# A nanobody against a Knr4/Smi1-like protein

The starting design is a nanobody that rests all three of its complementarity-determining loops (CDRs) on a Knr4/Smi1-like domain-containing protein from an unclassified Chryseobacterium. Every structure and binding outcome here is a computational prediction, and none comes from an assay.

Target sequence: MKKVIFINKGLNNEDIKAVKCVDDKYMLLSYFVGQFRFLDDIQEVIDDLENVKNGLQTWGDIIYPLGNNWDIGYGNGSLDVENNVAYFLTGNKYNKSFKIPIQEFIDIMKDWKVFMT

Starting nanobody: QVQLVESGGGLVQAGGSLRLSCAASGFTVSSYNMHWYRQAPGKEREWVAAIVTRGGKTHYADSVKGRFTISRDNAKNTVYLQMNSLKPEDTAVYYCNVLIPSPPDPFDIYWGQGTQVTVSA

Predicted starting complex, target first:
Amino acid sequence: MKKVIFINKGLNNEDIKAVKCVDDKYMLLSYFVGQFRFLDDIQEVIDDLENVKNGLQTWGDIIYPLGNNWDIGYGNGSLDVENNVAYFLTGNKYNKSFKIPIQEFIDIMKDWKVFMT
Amino acid sequence: QVQLVESGGGLVQAGGSLRLSCAASGFTVSSYNMHWYRQAPGKEREWVAAIVTRGGKTHYADSVKGRFTISRDNAKNTVYLQMNSLKPEDTAVYYCNVLIPSPPDPFDIYWGQGTQVTVSA
């Protein structure tokens, strides 16, 4: 059951690849995935998630060195990863919190990387 | 209201330098990935550089790597493009750009009006 789809957003002279949620409750997932627009940045997220899954780092180890939470931008929400579950936590009333297994999240990021290639 | 205003373009001889500015309002530059594009006469707009939110990482088109540097000043809400070792083929209108999430759409696309850079031989 897909939670996001990948589209080419652009009529006229704009052809920009994007991530769209299939249901509004997954809006934070679509925004998080779609913010990574360079292959090496997408790969870095994949590597970070795999390291957390394999117990080599905690999510805290990844986000603390820069002194900031990994905000899903613009006050929309945040991402926390614990016990092989990715928690998407809303910061406003317009979108919803939800969780997905970390492996599903990794697979979505890998599929996004392929689409951006 | 989202606005992007480019400045700092001009006429410069090959080998010279310019610094472009993109003053932003209606949003905070540190919260979004910021881009420079350019468009030469008769050509399609091409991507030049980006500065992303995470760690302030930067990315460059191959044609400008080692010569151009993107940066931002969060206090002035401004993004810069330092252009060194300019070549005639760098002649273009330079635009800054931001993508801002806009439910139900993935994002809206915002462009400035552009600033002309002309590099003479």
């Amino acid at each position: 059951m897909k939670k996001v789809i990948f589209i080419n957003k652009g009529l006229n002279n704009e052809d920009i690849k994007a991530v769209k949620c299939v249901d509004d409750k997954y809006m934070l997932l679509s925004y998080f995935v779609g913010q990574f627009r360079f292959l090496d940045d997408i790969q870095e997220v994949i590597d970070d998630l795999e390291n957390v899954k394999n117990g080599l780092q905690t999510w805290g180890d990844i986000i603390y060195p820069l002194g900031n939470n990994w905000d899903i931008g613009y006050g929309n929400g945040s991402l926390d990863v614990e016990n092989n579950v990715a928690y998407f936590l809303t910061g406003n009333k317009y979108n919803k919190s939800f969780k997905i297994p970390i492996q599903e999240f990794i697979d979505i990021m890998k599929d996004w990387k392929v689409f951006m290639t | 209201q989202v606005q992007l205003v480019e400045s700092g373009g001009g006429l410069v001889q090959a080998g010279g330098s310019l610094r472009l500015s993109c003053a932003a309002s209606g949003f905070t530059v540190s919260s979004y990935n910021m881009h420079w594009y350019r468009q030469a006469p008769g050509k399609e707009r091409e991507w030049v550089a980006a500065i992303v939110t995470r760690g302030g990482k930067t990315h460059y088109a191959d044609s400008v790597k080692g010569r151009f540097t993107i940066s931002r000043d969060n206090a002035k809400n401004t993004v810069y493009l330092q252009m060194n070792s300019l070549k005639p083929e760098d002649t273009a209108v330079y635009y800054c750009n931001v993508l801002i999430p806009s439910p139900p759409d993935p994002f809206d696309i915002y462009w400035g009006q552009g600033t002309q850079v002309t590099v003479s031989a």

Residues are numbered sequentially along each chain, without an antibody numbering scheme. The binder's His35, Trp47, Ala50, Val52 and His59 surround the target's Phe38, while its Arg54 and Lys57 pair with acidic side chains. CDR3 stretches from the target's helical Met27 and Tyr31 to strands carrying Lys9, Ile16 and Ala18. Each variant makes two swaps in the best design so far, so neither alone can be assigned the outcome.

## Contacts across the three loops

T53R+L99P changes the binder's Thr53, which grazes the target's Gln35, and Leu99, which lies against the target's Ile16 and Arg37. The substitution reduces predicted affinity. Arg53 hydrogen-bonds to the backbone of the target's Asp71, but Pro99 loses the leucine's contacts and may also constrain the base of CDR3.

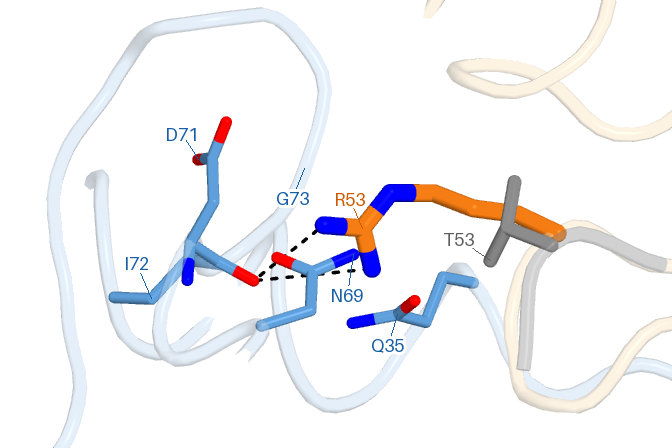
T53R near the target's Gln35, Asp71 and Gly73, with the old side chain gray, the new one orange and target residues blue. Here and below, any dashes link polar atoms that lie close in one sampled model; some don't hold up in repeat predictions, and the text doesn't count them.

Y32K+P106Q replaces Tyr32, which rests on the target's Tyr74, and Pro106, which meets the target's Ala18 and Lys20. Predicted binding is much weaker. Lys32 hardly reaches that tyrosine, and Gln106 trades the target's Ala18 for a hydrogen bond to its Ser30. Flexible polar chains may be poor replacements for these rings.

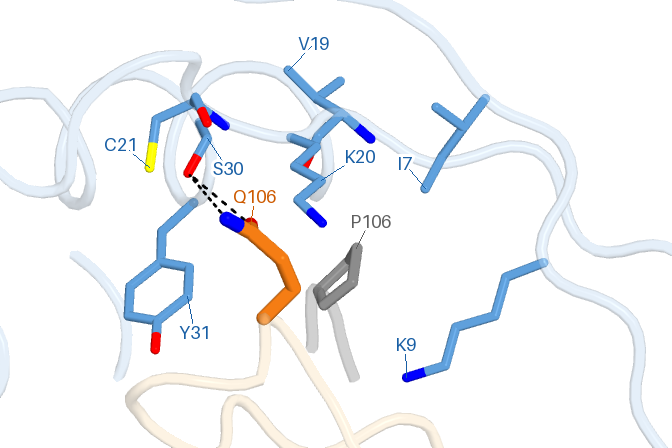
P106Q beside the target's Lys20 and Ser30.

A50V+S102V alters Ala50, against the target's Phe38, and Ser102, which brushes the target's Tyr31. The pair is instructive because it impairs modelled binding. Val102 gains nothing, and although Val50 keeps the phenylalanine contact, the binder's Val52 loses it. The extra bulk may crowd an already snug site.

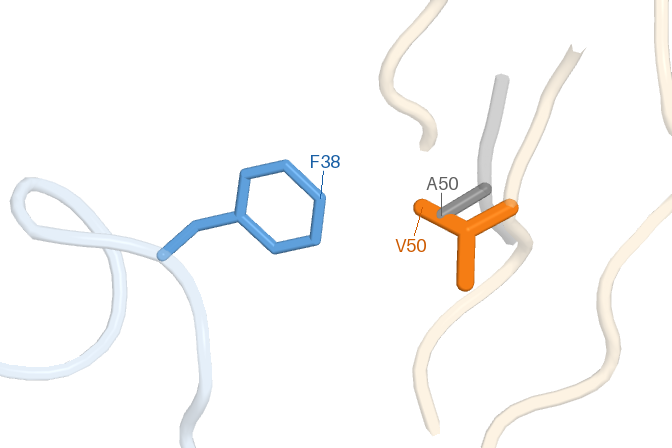
A50V next to the target's Phe38.

G55L+L99E changes Gly55, just within reach of the target's Leu66, and again removes Leu99 from the target's Ile16 and Arg37. Introduced into this binder, it is a predicted setback. Leu55 settles on the target's Leu66, and Glu99 forms a salt bridge with its Arg37 but leaves its Ile16. The ion pair may not repay the lost hydrophobic contact.

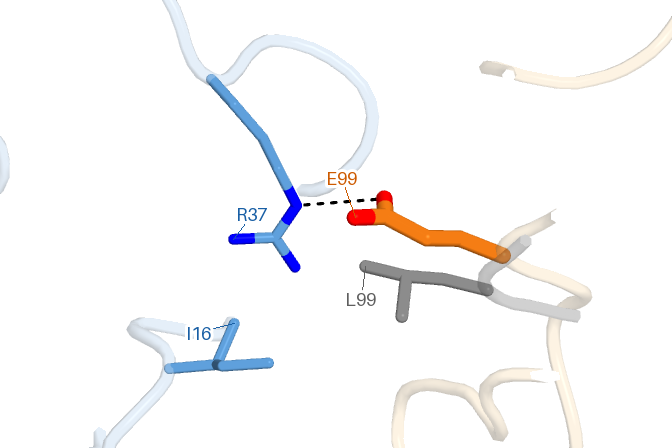
L99E with the target's Ile16 and Arg37.

## The tip of CDR3 and its flanks

P103Y+I109E replaces Pro103, on the target's Met27 and Tyr31, and Ile109, on the target's Ile16. This variant is predicted to outperform the starting design, and both swaps carry forward. Tyr103 spans the target's Cys21, Asp24 and Met27, while Glu109 makes only glancing contact. The broader ring plausibly helps, as may a new hydrogen bond from the binder's Thr53 to the target's Gln35.

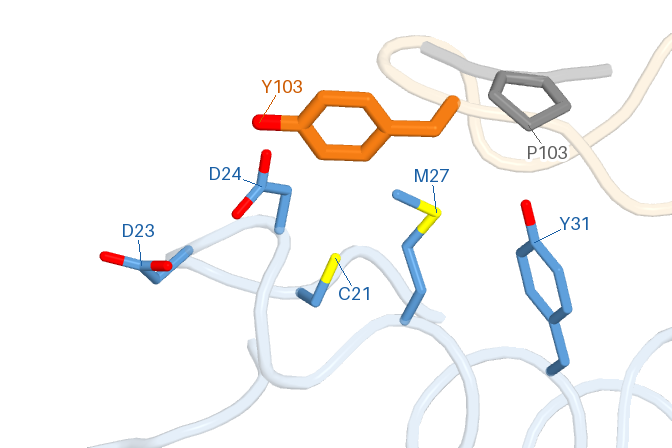
P103Y among the target's Cys21, Asp24 and Met27.

S31Y+P106L changes Ser31, against the target's Tyr74, and Pro106, now lying on the target's Ile7, Lys9 and Ala18. The substitution lowers computed affinity. The new tyrosine makes a backbone hydrogen bond with the target's Tyr74, but Leu106 and its neighbor Phe107 both lose the target's Ala18. Proline may be holding this stretch of CDR3 in shape.

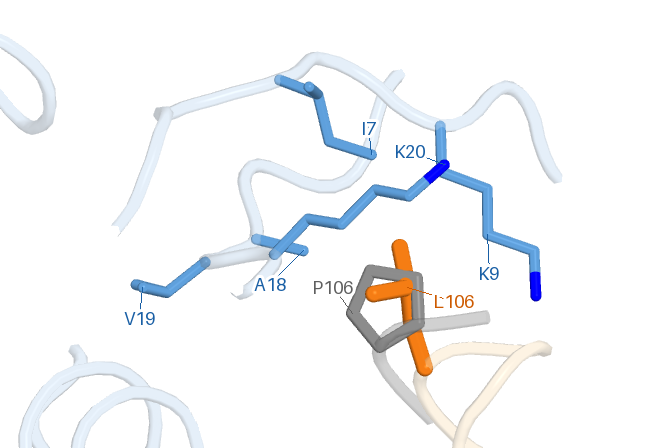
P106L near the target's Ile7, Ala18 and Lys20.

R54Y+F107L replaces Arg54, which touches the target's Phe36 and forms a salt bridge with its Asp48, and Phe107, which covers the target's Lys9, Ile16 and Ala18. Predicted binding is about the same, and neither swap is kept. Tyr54 hydrogen-bonds to that aspartate and reaches the target's Val45, Trp59 and Ile62, while Leu107 retains the target's Ile16 and Ala18. Both swaps may be tolerated, or their effects may cancel.

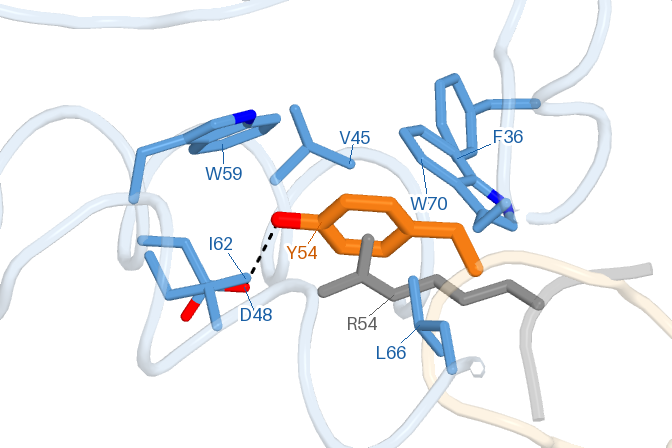
R54Y among the target's Phe36, Val45, Asp48 and Trp59.

T28I+P101F alters Thr28, which has no lasting target contact, and Pro101, which sits on the target's Tyr31. The pair merits attention because it improves modelled binding, and it joins the best design so far. Ile28 reaches the target's Tyr74, and Phe101 fits among its Tyr31, Gln35 and Ile72. Both probably bury more nonpolar surface.

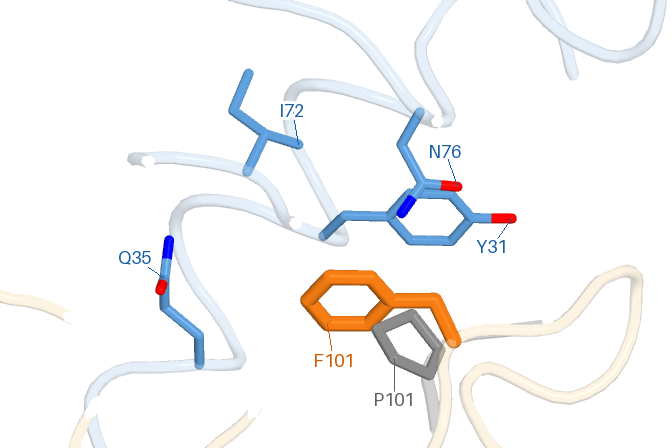
P101F with the target's Tyr31, Gln35 and Ile72.

## CDR2 and the middle of CDR3

G55M+Y103D changes Gly55, at the edge of the target's Leu66, and Tyr103, across the target's Cys21, Asp24 and Met27. In this binder it is a large predicted setback. Met55 gains the target's Pro65 and Leu66, but Asp103 puts a negative charge near the target's Asp24. Repulsion and the missing ring are likely contributors.

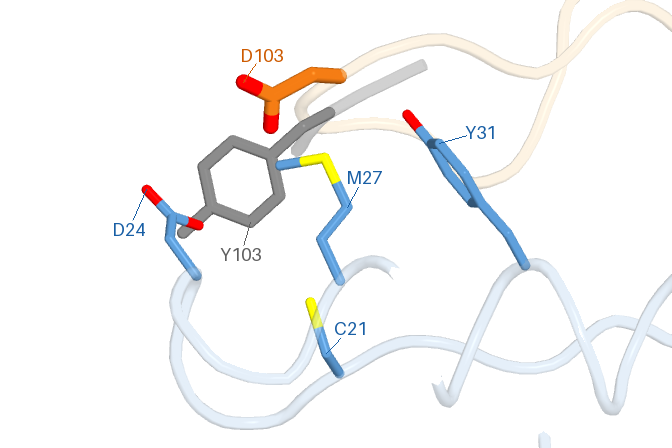
Y103D close to the target's Asp24 and Met27.

G55R+F101P replaces the same lightly engaged glycine and withdraws Phe101 from the target's Tyr31, Gln35 and Ile72. The variant is expected to perform worse than the best design so far. Arg55 forms salt bridges with the target's Glu44 and Asp48, while Pro101 keeps only its Tyr31. The added charge pairs apparently cannot offset the reduced packing.

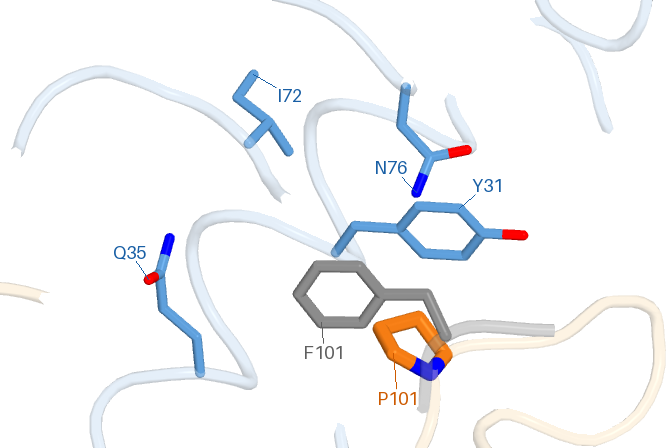
F101P beside the target's Tyr31, Gln35 and Ile72.

V52T+F101G alters Val52, against the target's Phe38, and Phe101, among the target's Tyr31, Gln35 and Ile72. The substitution sharply reduces predicted affinity. No reliable bound arrangement emerges, so there are no new contacts to read. Adding a hydroxyl at one hydrophobic site while emptying another may undermine both.

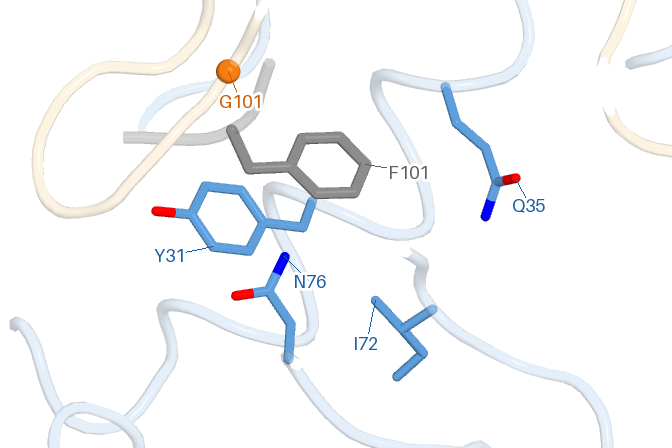
F101G and the target's Tyr31, Gln35 and Ile72.

S102R+F107Y changes Ser102, which skims the target's Tyr31, and Phe107, on the target's Lys9, Ile16 and Ala18. Modelled binding is weaker. Arg102 finds no new partner, and Tyr107 retains only the target's Ala18. Its hydroxyl may suit this largely nonpolar patch poorly.

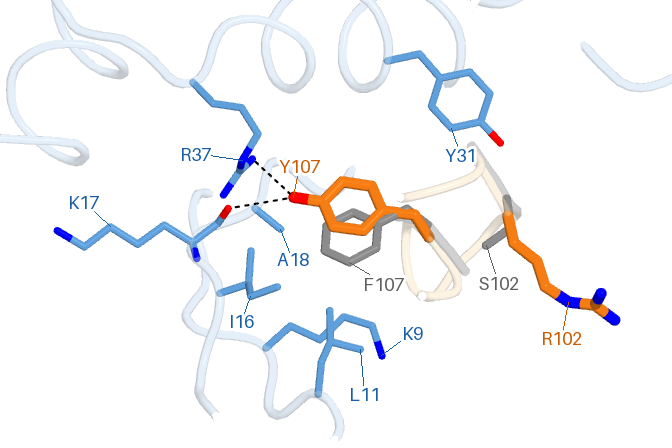
F107Y and S102R with the target's Lys9, Ile16, Ala18 and Tyr31.

V52L+P104V replaces Val52, on the target's Phe38, and Pro104, which scarcely meets the target's Lys20. The pair is informative because it severely impairs predicted binding. Leu52 leaves the phenylalanine for the target's Asp41, and Val104 makes no stable contact. Position 52 may need valine's compact nonpolar shape, and the proline may have braced CDR3.

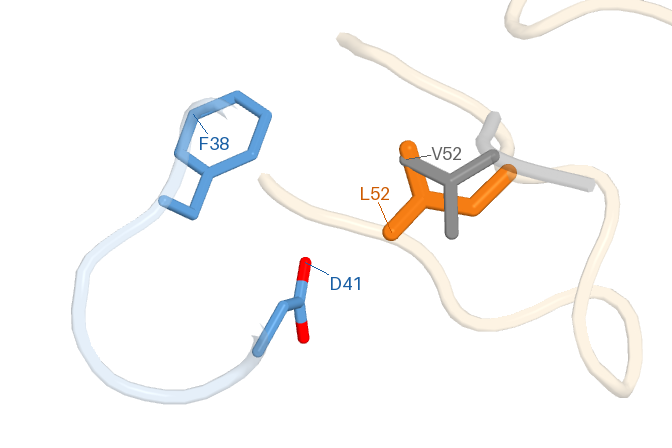
V52L near the target's Phe38 and Asp41.

F101I+Y103G removes Phe101 from the target's Tyr31, Gln35 and Ile72, and Tyr103 from its Cys21, Asp24 and Met27. Introduced together, the swaps are a setback for computed binding. Ile101 touches only the target's Tyr31, to which Gly103 makes a backbone hydrogen bond. The smaller residues probably leave too much surface uncovered.

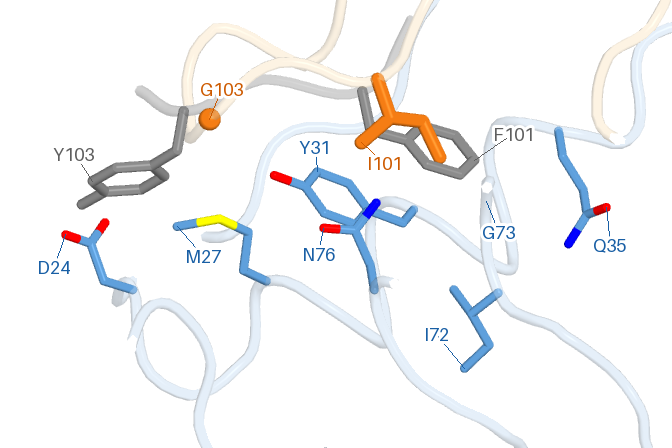
F101I and Y103G with the target's Met27, Tyr31, Gln35 and Ile72.

## CDR1 and CDR2

S31I+R54F changes Ser31, which touches the target's Gly73 and hydrogen-bonds to its Tyr74 backbone, and Arg54, which contacts the target's Phe36, Val45, Leu66 and Asp48. The variant is predicted to fall short of the best design so far. Phe54 adds the target's Trp59 and Trp70 but gives up the salt bridge, and Ile31 loses the hydrogen bond. These polar losses may outweigh the added packing.

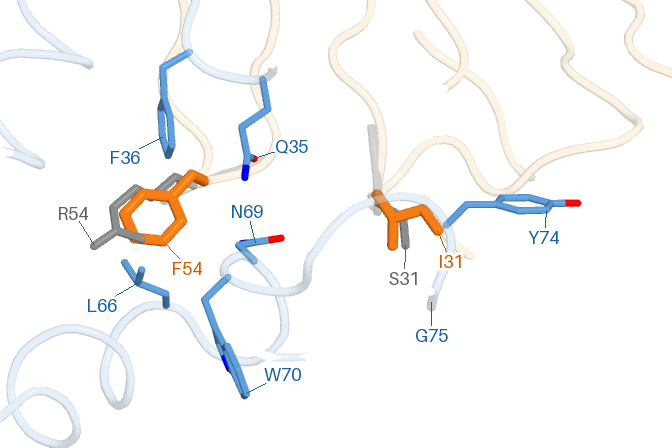
R54F and S31I with the target's Phe36, Leu66, Trp70 and Tyr74.

R54L+G55P replaces that same arginine, paired with the target's Asp48, and Gly55, grazing the target's Leu66. The substitution enhances predicted affinity, and both swaps are kept. Leu54 lies against the target's Phe36, Asp41, Glu44 and Trp70, while Pro55 meets its Pro65 and Leu66. The salt bridge is therefore dispensable in this pairing, perhaps because proline stiffens the turn while both residues add nonpolar contact.

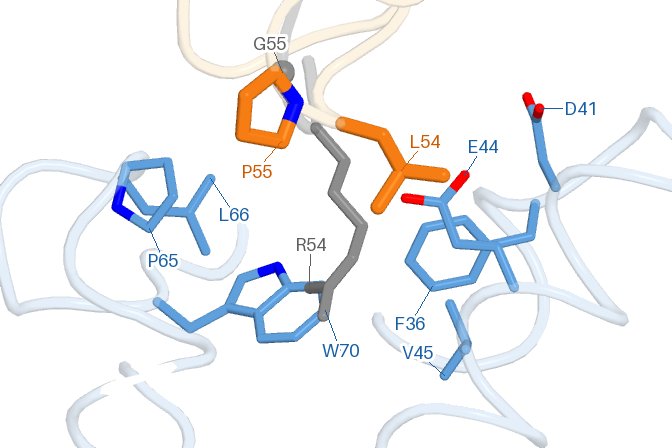
R54L and G55P among the target's Phe36, Pro65, Leu66 and Trp70.

S31D+T53R changes Ser31, now hydrogen-bonded to the target's Asp71, and Thr53, hydrogen-bonded to the target's Gln35. Predicted binding is far weaker. Arg53 keeps its predecessor's bond and forms a salt bridge with that aspartate, but Asp31 barely reaches the target's Tyr74, and the binder's Ile28 loses it. A carboxylate near the acidic target residue, or crowding by arginine, may displace CDR1.

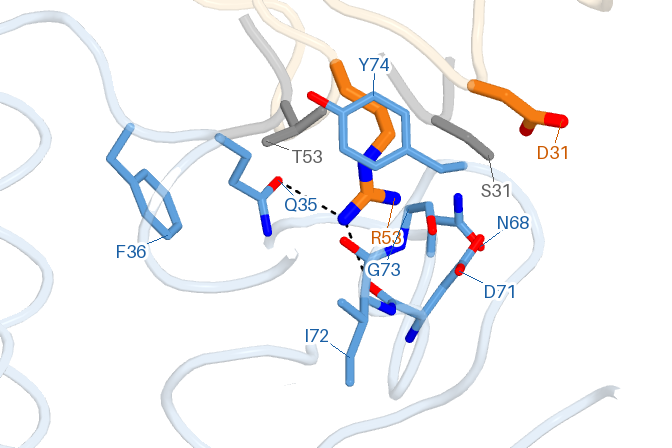
T53R and S31D with the target's Gln35, Asp71 and Tyr74.

## What the target wants

The best design overall carries T28I+R54L+G55P+P101F+P103Y+I109E. It is predicted to bind far better than the start, with a confidently modelled interface.

Final nanobody: QVQLVESGGGLVQAGGSLRLSCAASGFIVSSYNMHWYRQAPGKEREWVAAIVTLPGKTHYADSVKGRFTISRDNAKNTVYLQMNSLKPEDTAVYYCNVLIFSYPDPFDEYWGQGTQVTVSA

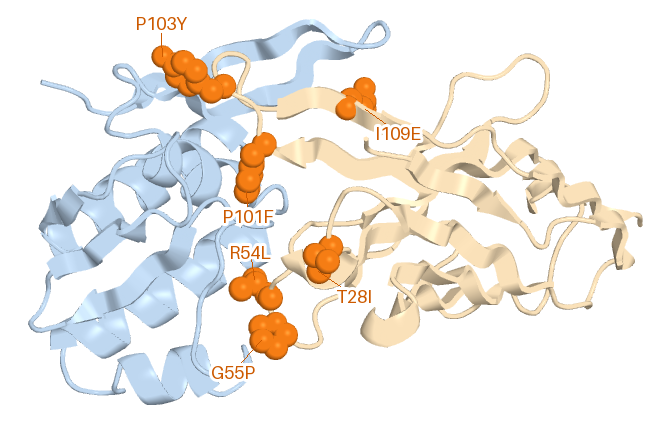
The final complex, with the target pale blue, the binder pale orange and side chains that differ from the start as orange spheres.

With the caution that every swap comes paired, the predictions favor aromatic rings at binder positions 101 and 103, covering the target's surface around Tyr31 and Met27. They favor a nonpolar residue at 107 over the target's Ile16 and Ala18, and Leu54 with Pro55 against its Phe36, Leu66 and Trp70. The binder's compact Ala50 and Val52 suit the target's Phe38, and its Ile28 adds contact with the target's Tyr74. Small polar Ser31 and Thr53 supply hydrogen bonds, while the binder's Lys57, never varied, pairs with the target's Asp40, Asp41 and Glu44.

The predictions disfavor acids at binder positions 31 and 103, extra bulk around the target's Phe38, arginine at 53, and replacing Tyr32, Leu99, Pro104 or Pro106. Every variant whose swapped residue forms a new salt bridge fares worse in the models, which suggests that this target rewards close nonpolar fit more than added charge.